# Designing an antibody Fv against a Geobacter lipocalin-like protein

The target was a lipocalin-like domain-containing protein from an unclassified Geobacter.

Target sequence: MKRSLCLITIFMLIAIGCSKPETRLIGKWKSPTVQGFVAEFNKDNTGFTSTVVPGHAGKIAAEMNKLPFKWTISKDGKIKINEDKAEYFGKLAGNTLELEVNGATVVLEKAK

Starting Fv, numbered sequentially along each chain: VH: EVQLLESGGGLVQPGGSLRLSCAASGFTLKDYIMSWVRQAPGKGLEWVSAINRDGSSTYYADSVKGRFTISRDNSKNTLYLQMNSLRAEDTAVYYCARLIMIPSIYIDLWGRGTLVTVSS VL: QSVLTQPPSVSAAPGQKVTISCSGSSSNIGSNAVSWYQQLPGTAPKLLIYDNNKRASGIPDRFSGSKSGTSATLGITGLQTGDEADYYCGTFDDNLDSLVFGGGTKLTVL

Folding the sequences together gives this model.
Amino acid sequence: MKRSLCLITIFMLIAIGCSKPETRLIGKWKSPTVQGFVAEFNKDNTGFTSTVVPGHAGKIAAEMNKLPFKWTISKDGKIKINEDKAEYFGKLAGNTLELEVNGATVVLEKAK
Amino acid sequence: EVQLLESGGGLVQPGGSLRLSCAASGFTLKDYIMSWVRQAPGKGLEWVSAINRDGSSTYYADSVKGRFTISRDNSKNTLYLQMNSLRAEDTAVYYCARLIMIPSIYIDLWGRGTLVTVSS
Amino acid sequence: QSVLTQPPSVSAAPGQKVTISCSGSSSNIGSNAVSWYQQLPGTAPKLLIYDNNKRASGIPDRFSGSKSGTSATLGITGLQTGDEADYYCGTFDDNLDSLVFGGGTKLTVL
Repeated sequence: MKRSLCLITIFMLIAIGCSKPETRLIGKWKSPTVQGFVAEFNKDNTGFTSTVVPGHAGKIAAEMNKLPFKWTISKDGKIKINEDKAEYFGKLAGNTLELEVNGATVVLEKAK
Repeated sequence: EVQLLESGGGLVQPGGSLRLSCAASGFTLKDYIMSWVRQAPGKGLEWVSAINRDGSSTYYADSVKGRFTISRDNSKNTLYLQMNSLRAEDTAVYYCARLIMIPSIYIDLWGRGTLVTVSS
Repeated sequence: QSVLTQPPSVSAAPGQKVTISCSGSSSNIGSNAVSWYQQLPGTAPKLLIYDNNKRASGIPDRFSGSKSGTSATLGITGLQTGDEADYYCGTFDDNLDSLVFGGGTKLTVL
């Protein structure tokens, strides 16, 4: 792997750092196809999934729908997620996150 | 067939403790938010508690906060309610309930109920 | 003393129609969806209607639900003797942070 791919231009390197897969993964993600589905990956290798809807009952439901997990990511962007006693997998590819859930792939995009 | 079966009810003195169990069959408990609802004899329904899929978030009615603890063991497909400092007004049939919260809040599956009687 | 008000009883003959009302407030029915439950004598409740007007799986279309303002209505047509039960409305109350239920309506089919 060439270092020149991480070194864009000298002045752009100062403004835009090369990031590791875990730095790109950290943050909030939302599904464009599964309405309300969100995932959040925290710096401490924790995270959660949930479903977000508007309204007061929706805020309580989003809190009750949180499903906490722990995660690791390899340098090739392969993600391993441990949720309670279950284990499932995902992949970070460019600006998209793919999670394997019950034999189906859920695609997410970075929120904001 | 999808079922919820409660157990552990009985007669207990005021101030005593009791632990209810709810065995789920025909579906995987870990996929659902679960709840307890009670019905005093001859009365209506009261929502007692709820717990999210992995047990990390819970909800309690004000009437039971600090006295009741909801929990679950997903490896055993079982929901629990620990009831402490029991009072006469806790006398009821206790229903294990499968709670749906998205897009709206309702109970889609009820257990058969277990009777708790708090009396001297 | 329920947050939601239902008539204590209603009755009608077999084959007729009955409605059961559920009256609440802006913090519950006015803001949140309504569900309806049937409790046959000596049994646990069963879901009939959710999300105001959607029938649960296996519930015949002679059961219907609606909501307007702070009130909800369960409609039952083609009454059968097997419909004799207590019927409860339920919804979430934003002020109580709780699922709340009506006091129940006993349906008698004569």

All structures, and all effects on binding, were computed rather than measured.

## Trial 1

Heavy-chain T58I and light-chain D94H came together. Thr58, in CDR-H2, had only grazed target Met64, while Asp94, in CDR-L3, had rested against target His56. The pair was predicted to make binding no different, and the starting design stayed. Both new residues repeated the old contacts, suggesting that a negative charge beside His56 was not essential.

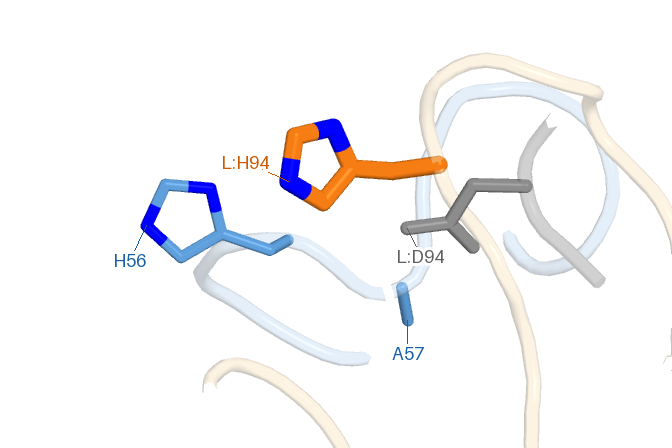
Light-chain D94H beside target His56 and Ala57, with the old side chain gray, the new one orange and target residues blue. The close-ups each come from a single predicted structure, whose polar contacts are dashed; a bond that most other predictions lack is treated as absent in the text.

## Trial 2

Heavy-chain T58L and light-chain D94T revisited the same positions near target Met64 and His56. Relative to the best design so far, they seemed to leave predicted complex formation unaffected, and were dropped. Leu58 made no lasting contact, Thr94 still met His56, and heavy-chain Ile102 reached target Asn65. Both edited positions appeared tolerant.

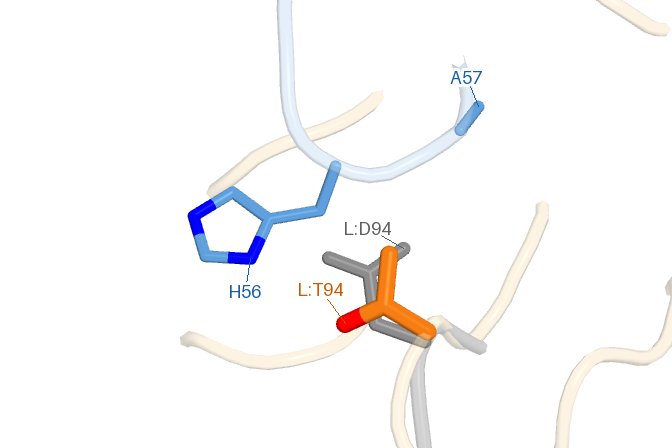
Light-chain D94T near target His56 and Ala57, with the old binder superimposed on the new pose.

## Trial 3

Heavy-chain N52T replaced a CDR-H2 asparagine that lay against target Met64 and hydrogen-bonded to the backbone of target Lys66. With it in place, the binder was expected to bind worse, so Asn52 stayed. The variant could not be placed reliably on the target. Threonine branches close to the backbone and may have crowded this spot.

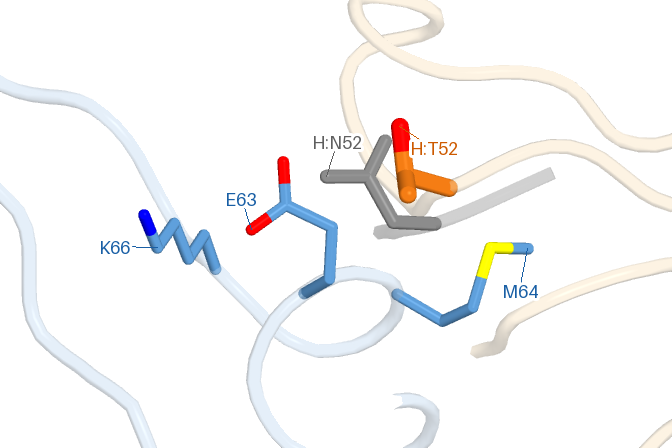
Heavy-chain N52T with target Glu63, Met64 and Lys66.

## Trial 4

Heavy-chain I33L, in CDR-H1, came with heavy-chain D54S, in CDR-H2. Ile33 had touched target Met64 and Asn65, and Asp54 had touched target Pro68. The pair made predicted binding stronger, and both edits were carried forward.

Leu33 kept only Met64, Ser54 had no persistent partner, and heavy-chain Ser57 lost its hydrogen bond to target Glu63. These losses did not explain the gain. Removing a negative charge near the target's acidic Glu83 and Asp84 may have helped, but neither edit was tested alone.

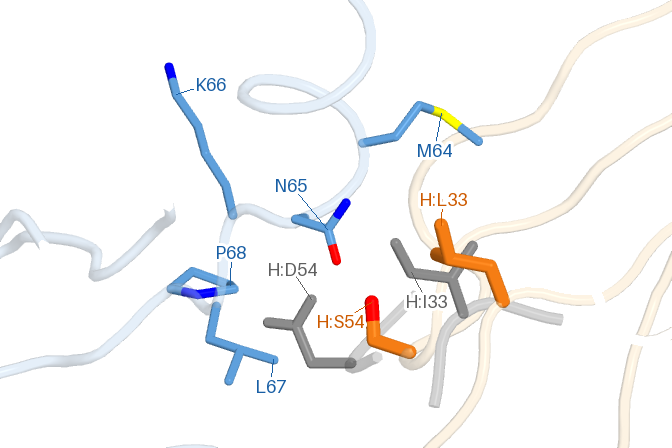
Heavy-chain I33L and D54S along target Met64 through Pro68.

## Trial 5

Heavy-chain R53L was paired with heavy-chain I105L. Arg53, in CDR-H2, had hydrogen-bonded to the backbone of target Asn65 and leaned on target Leu67, while Ile105, in CDR-H3, had brushed target Ala57. Against the best design so far, the pair seemed to strongly disfavor complex formation in the prediction, and was discarded. No dependable pose emerged. Leucine lacks arginine's reach and side-chain hydrogen bonding, making R53L the likelier cause, though it was not isolated.

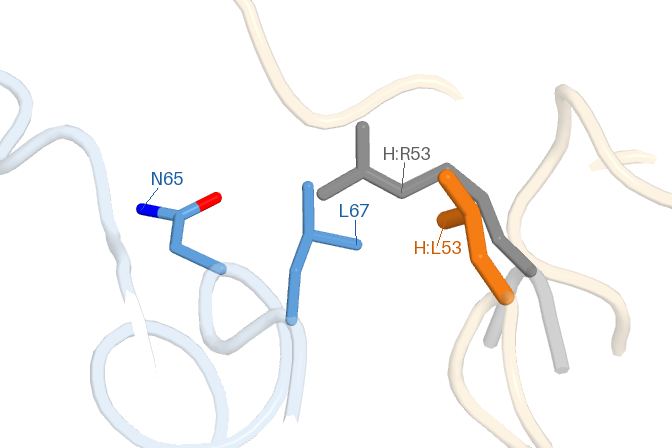
Heavy-chain R53L beside target Asn65 and Leu67.

## Trial 6

Heavy-chain N52T returned alongside heavy-chain M101Q. Asn52 had contacted target Met64, and Met101, in CDR-H3, had covered target Ala61 and Met64. With both edits, the binder was expected to bind far worse, and neither was kept. The pose was uncertain. A polar glutamine probably suited this nonpolar helical surface poorly, but N52T had already been unfavorable alone.

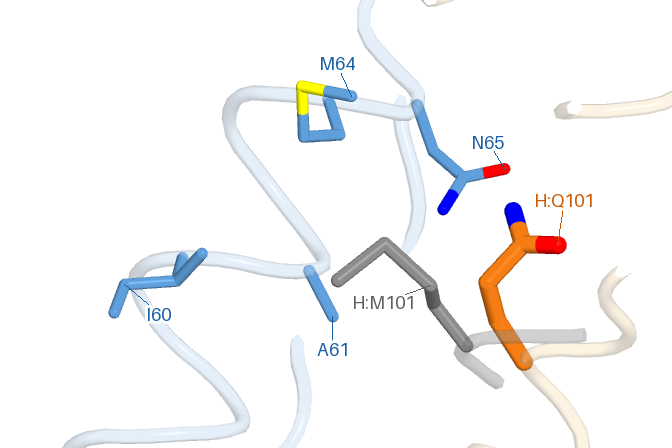
Heavy-chain M101Q near target Ile60, Ala61, Met64 and Asn65, with the variant superimposed on the earlier design's pose.

## Trial 7

Heavy-chain M101W changed only the methionine facing target Ala61 and Met64. It was predicted to make binding much weaker, so Met101 remained. Again there was no trustworthy pose. Hydrophobicity alone seemed insufficient: a flexible methionine could probably follow the helix surface where a broad, rigid ring could not.

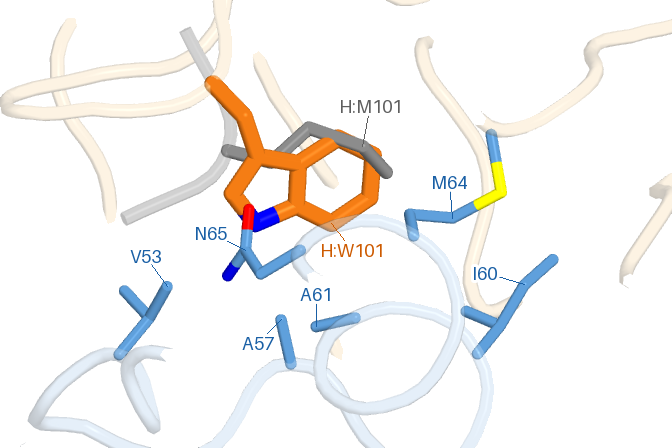
Heavy-chain M101W among target Val53, Ala57, Ile60, Ala61, Met64 and Asn65.

## Trial 8

Heavy-chain N52G removed the side chain lying against target Met64. Relative to the best design so far, it seemed to favor modelled complex formation, and it was carried forward.

Gly52 hardly touched Met64, but other contacts shifted. Heavy-chain Arg53 exchanged its hydrogen bond to target Asn65 for a backbone-to-backbone bond with Met64. Heavy-chain Ser57 settled against Met64, and heavy-chain Lys30 formed a salt bridge with target Glu83. Glycine's small size or backbone freedom probably let CDR-H2 sit closer.

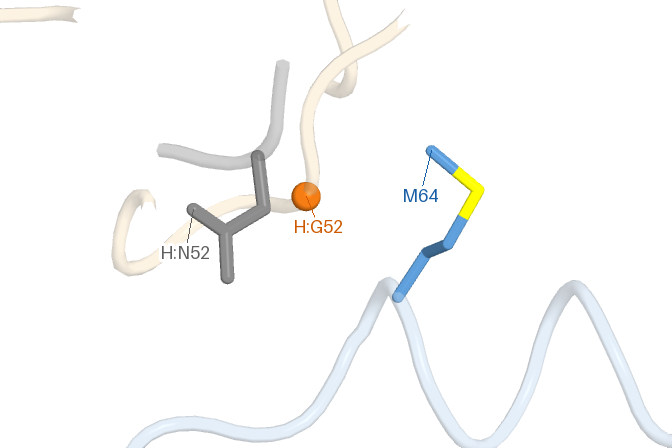
Heavy-chain N52G beside target Met64.

## Trial 9

Heavy-chain Y59W came with heavy-chain I102K. Tyr59, in CDR-H2, had lain across target Ile60 and Met64, while Ile102, in CDR-H3, had met target Thr51 and Val53. With these edits, the binder was expected to bind far worse, and both were dropped.

Neither new residue held a stable contact, although heavy-chain Met101 gained target Ile60. Tryptophan may have been too bulky, and a charged lysine may have mismatched a largely nonpolar patch. Their effects could not be separated.

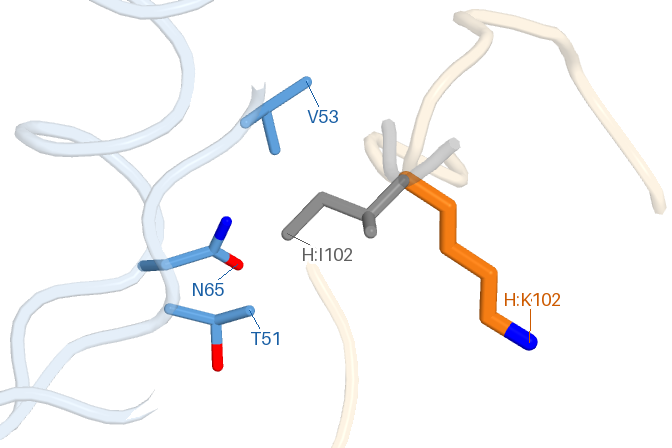
Heavy-chain I102K near target Thr51, Val53 and Asn65.

## Trial 10

Heavy-chain A50F and Y59F both lay in CDR-H2. Ala50 had scarcely reached target Met64, while Tyr59 had covered it and target Ile60. The pair left predicted binding essentially no different and was not retained. Phe50 now pressed on Met64, and Phe59 preserved both tyrosine contacts. The ring at position 59 therefore seemed more important than its hydroxyl.

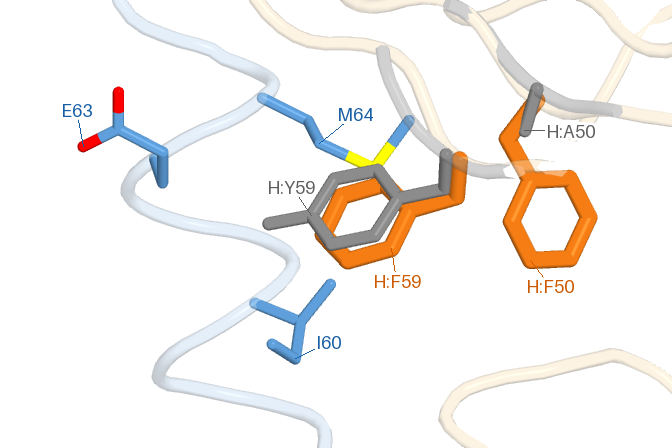
Heavy-chain Y59F and A50F around target Ile60, Glu63 and Met64.

## Trial 11

Light-chain D97N replaced a CDR-L3 aspartate that hydrogen-bonded to target His56. Compared with the best design so far, it seemed to leave predicted complex formation unaffected, so Asp97 stayed. Asn97 kept the bond, and both it and heavy-chain Met101 gained contact with target Ile60. A neutral amide apparently served His56 as well as a carboxylate.

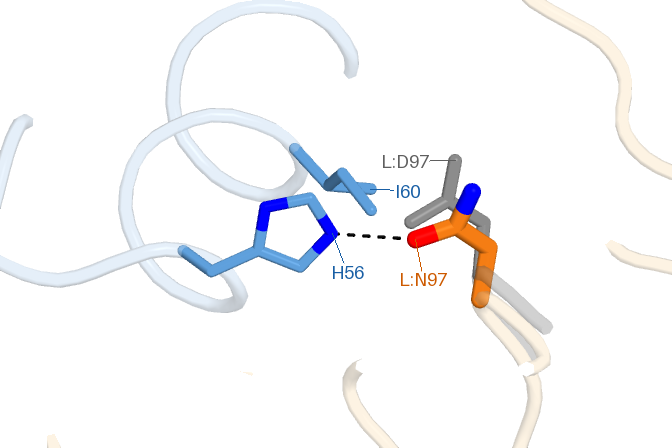
Light-chain D97N with target His56 and Ile60.

## Trial 12

Heavy-chain I105F accompanied light-chain F92M. Ile105 had skimmed target Ala57, while Phe92, in CDR-L3, had rested on target Ala57 and Ile60. With both edits, the binder was expected to bind about the same, and neither was adopted. Phe105 covered target Ala57 and Ala61, Met92 lost Ile60, and heavy-chain Met101 reached target Asn65. Gains and losses may have cancelled.

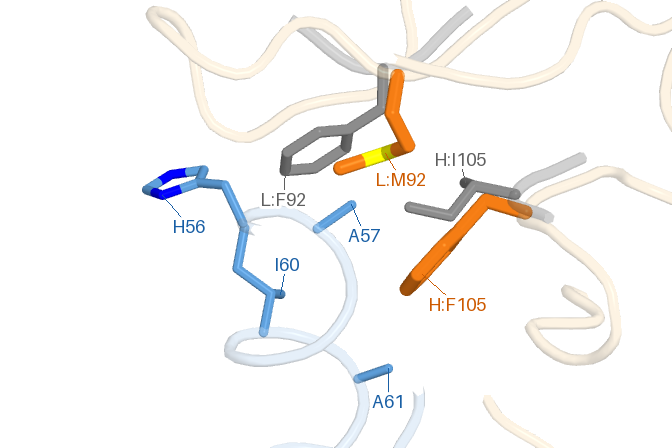
Light-chain F92M and heavy-chain I105F along target His56, Ala57, Ile60 and Ala61.

## Trial 13

Heavy-chain G52Y placed an aromatic ring where glycine had just grazed target Met64. It was predicted to make binding much weaker, and Gly52 was retained. The variant had no convincing pose, probably because tyrosine obstructed the close approach of CDR-H2.

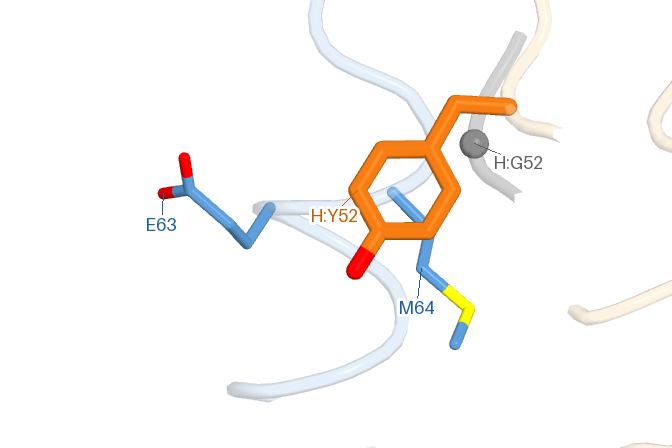
Heavy-chain G52Y near target Glu63 and Met64.

## Trial 14

Heavy-chain A50M and S57K changed two CDR-H2 residues around target Met64, which Ala50 had touched lightly and Ser57 more fully. Relative to the best design so far, the pair seemed to favor computed complex formation, and both were carried forward.

Met50 nestled against Met64, while Lys57 spanned Met64 and target Glu63. Flexible side chains may have enclosed the methionine better. Lysine's charge could also have complemented Glu63, although no salt bridge appeared. Neither edit could be credited alone.

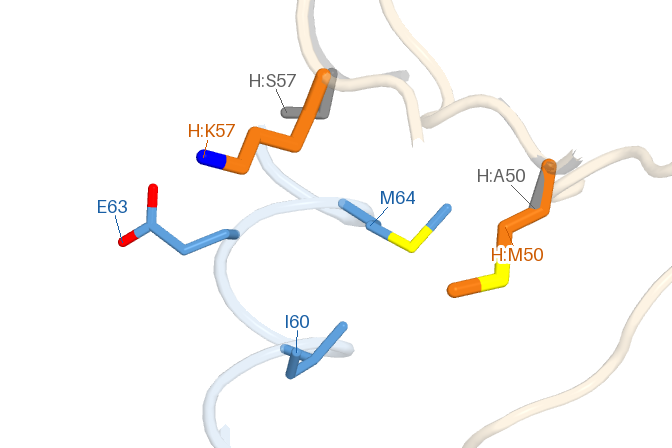
Heavy-chain S57K and A50M beside target Ile60, Glu63 and Met64.

## Trial 15

Heavy-chain G52A added one methyl group to the residue skimming target Met64. With it, the binder was expected to bind worse, so glycine stayed. Ala52 made fuller contact with Met64, but heavy-chain Ile102 lost target Ala61. Even a methyl may have displaced the binder, consistent with glycine's advantage over every larger residue tried here.

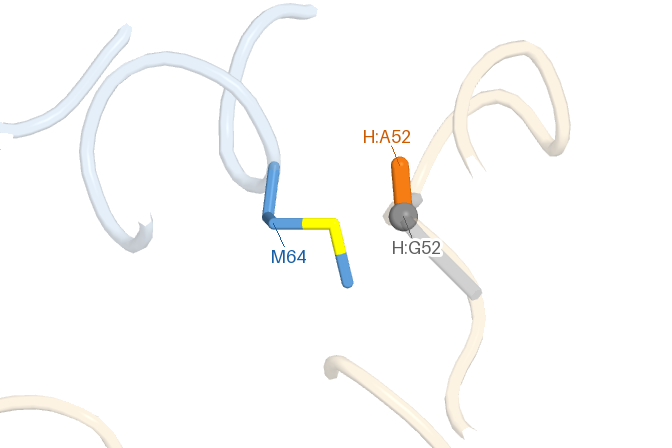
Heavy-chain G52A against target Met64.

## Trial 16

Heavy-chain S54R replaced a serine that by now rested on target Pro68. It made predicted binding weaker and was rejected.

Arg54 touched target Leu67, Pro68 and Asp84, hydrogen-bonded to the Pro68 backbone, and formed salt bridges with target Glu83 and Asp84. Meanwhile, heavy-chain Lys30 lost its packing against Glu83. Arginine may have crowded an existing partner, and exposed salt bridges often barely repay the cost of shedding water.

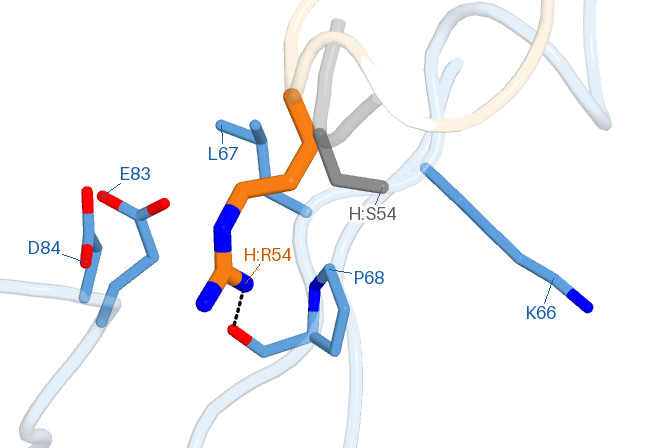
Heavy-chain S54R among target Lys66, Leu67, Pro68, Glu83 and Asp84.

## Trial 17

Heavy-chain S54W replaced the same serine beside target Pro68. Against the best design so far, it seemed to disfavor predicted complex formation, and Ser54 stayed. Trp54 reached target Pro68 and Asp84, but heavy-chain Lys30 again lost its packing on target Glu83. Since a charged and an uncharged residue did the same, bulk was the likelier problem.

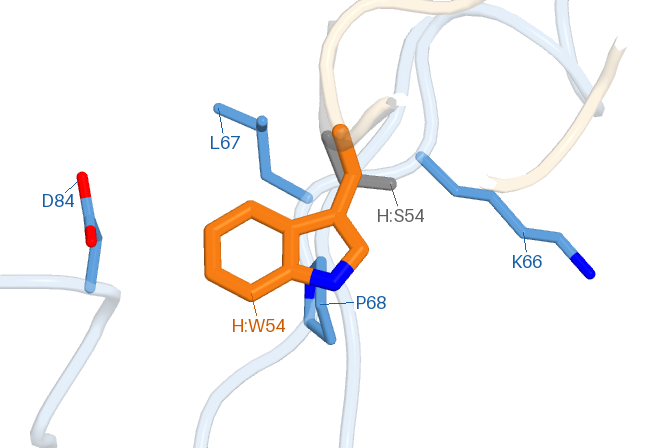
Heavy-chain S54W near target Lys66, Leu67, Pro68 and Asp84.

## The resulting design

The overall best came from trial 14 and carried heavy-chain I33L, A50M, N52G, D54S and S57K, with the light chain unchanged. It was predicted to bind far better than the start, with a confidently modelled interface.

Final sequence: VH: EVQLLESGGGLVQPGGSLRLSCAASGFTLKDYLMSWVRQAPGKGLEWVSMIGRSGSKTYYADSVKGRFTISRDNSKNTLYLQMNSLRAEDTAVYYCARLIMIPSIYIDLWGRGTLVTVSS VL: QSVLTQPPSVSAAPGQKVTISCSGSSSNIGSNAVSWYQQLPGTAPKLLIYDNNKRASGIPDRFSGSKSGTSATLGITGLQTGDEADYYCGTFDDNLDSLVFGGGTKLTVL

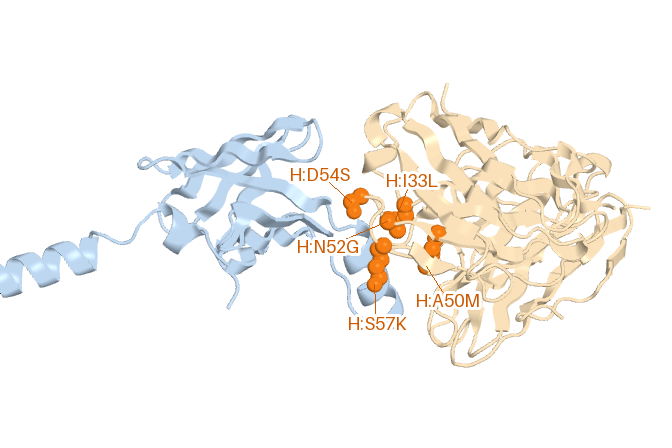
The whole final complex, with the target pale blue, the binder pale orange and side chains differing from the start as orange spheres.

## What the predictions favored

The predictions favored nonpolar cover for the target's helical surface. Heavy-chain Leu33, Met50, Tyr59 and the long side chain of Lys57 surrounded target Met64. Flexible heavy-chain Met101 covered target Ile60 and Ala61, heavy-chain Ile102 met target Thr51, Val53 and Ala61, and light-chain Phe92 met target Ala57 and Ile60.

Polar partners completed the site: heavy-chain Lys30 for target Glu83, the heavy-chain Arg53 backbone for that of target Met64, and aspartate or asparagine at light-chain 97 for target His56. Heavy-chain 58 and light-chain 94 seemed permissive.

In the heavy chain, the predictions favored glycine at 52 and a small residue at 54, and argued against tryptophan at 101. Leucine at 53, tryptophan at 59, glutamine at 101 and lysine at 102 were also suspect, though tested only in pairs. Above all, they favored leaving CDR-H2 room to approach target Met64, even where a larger side chain offered more contacts.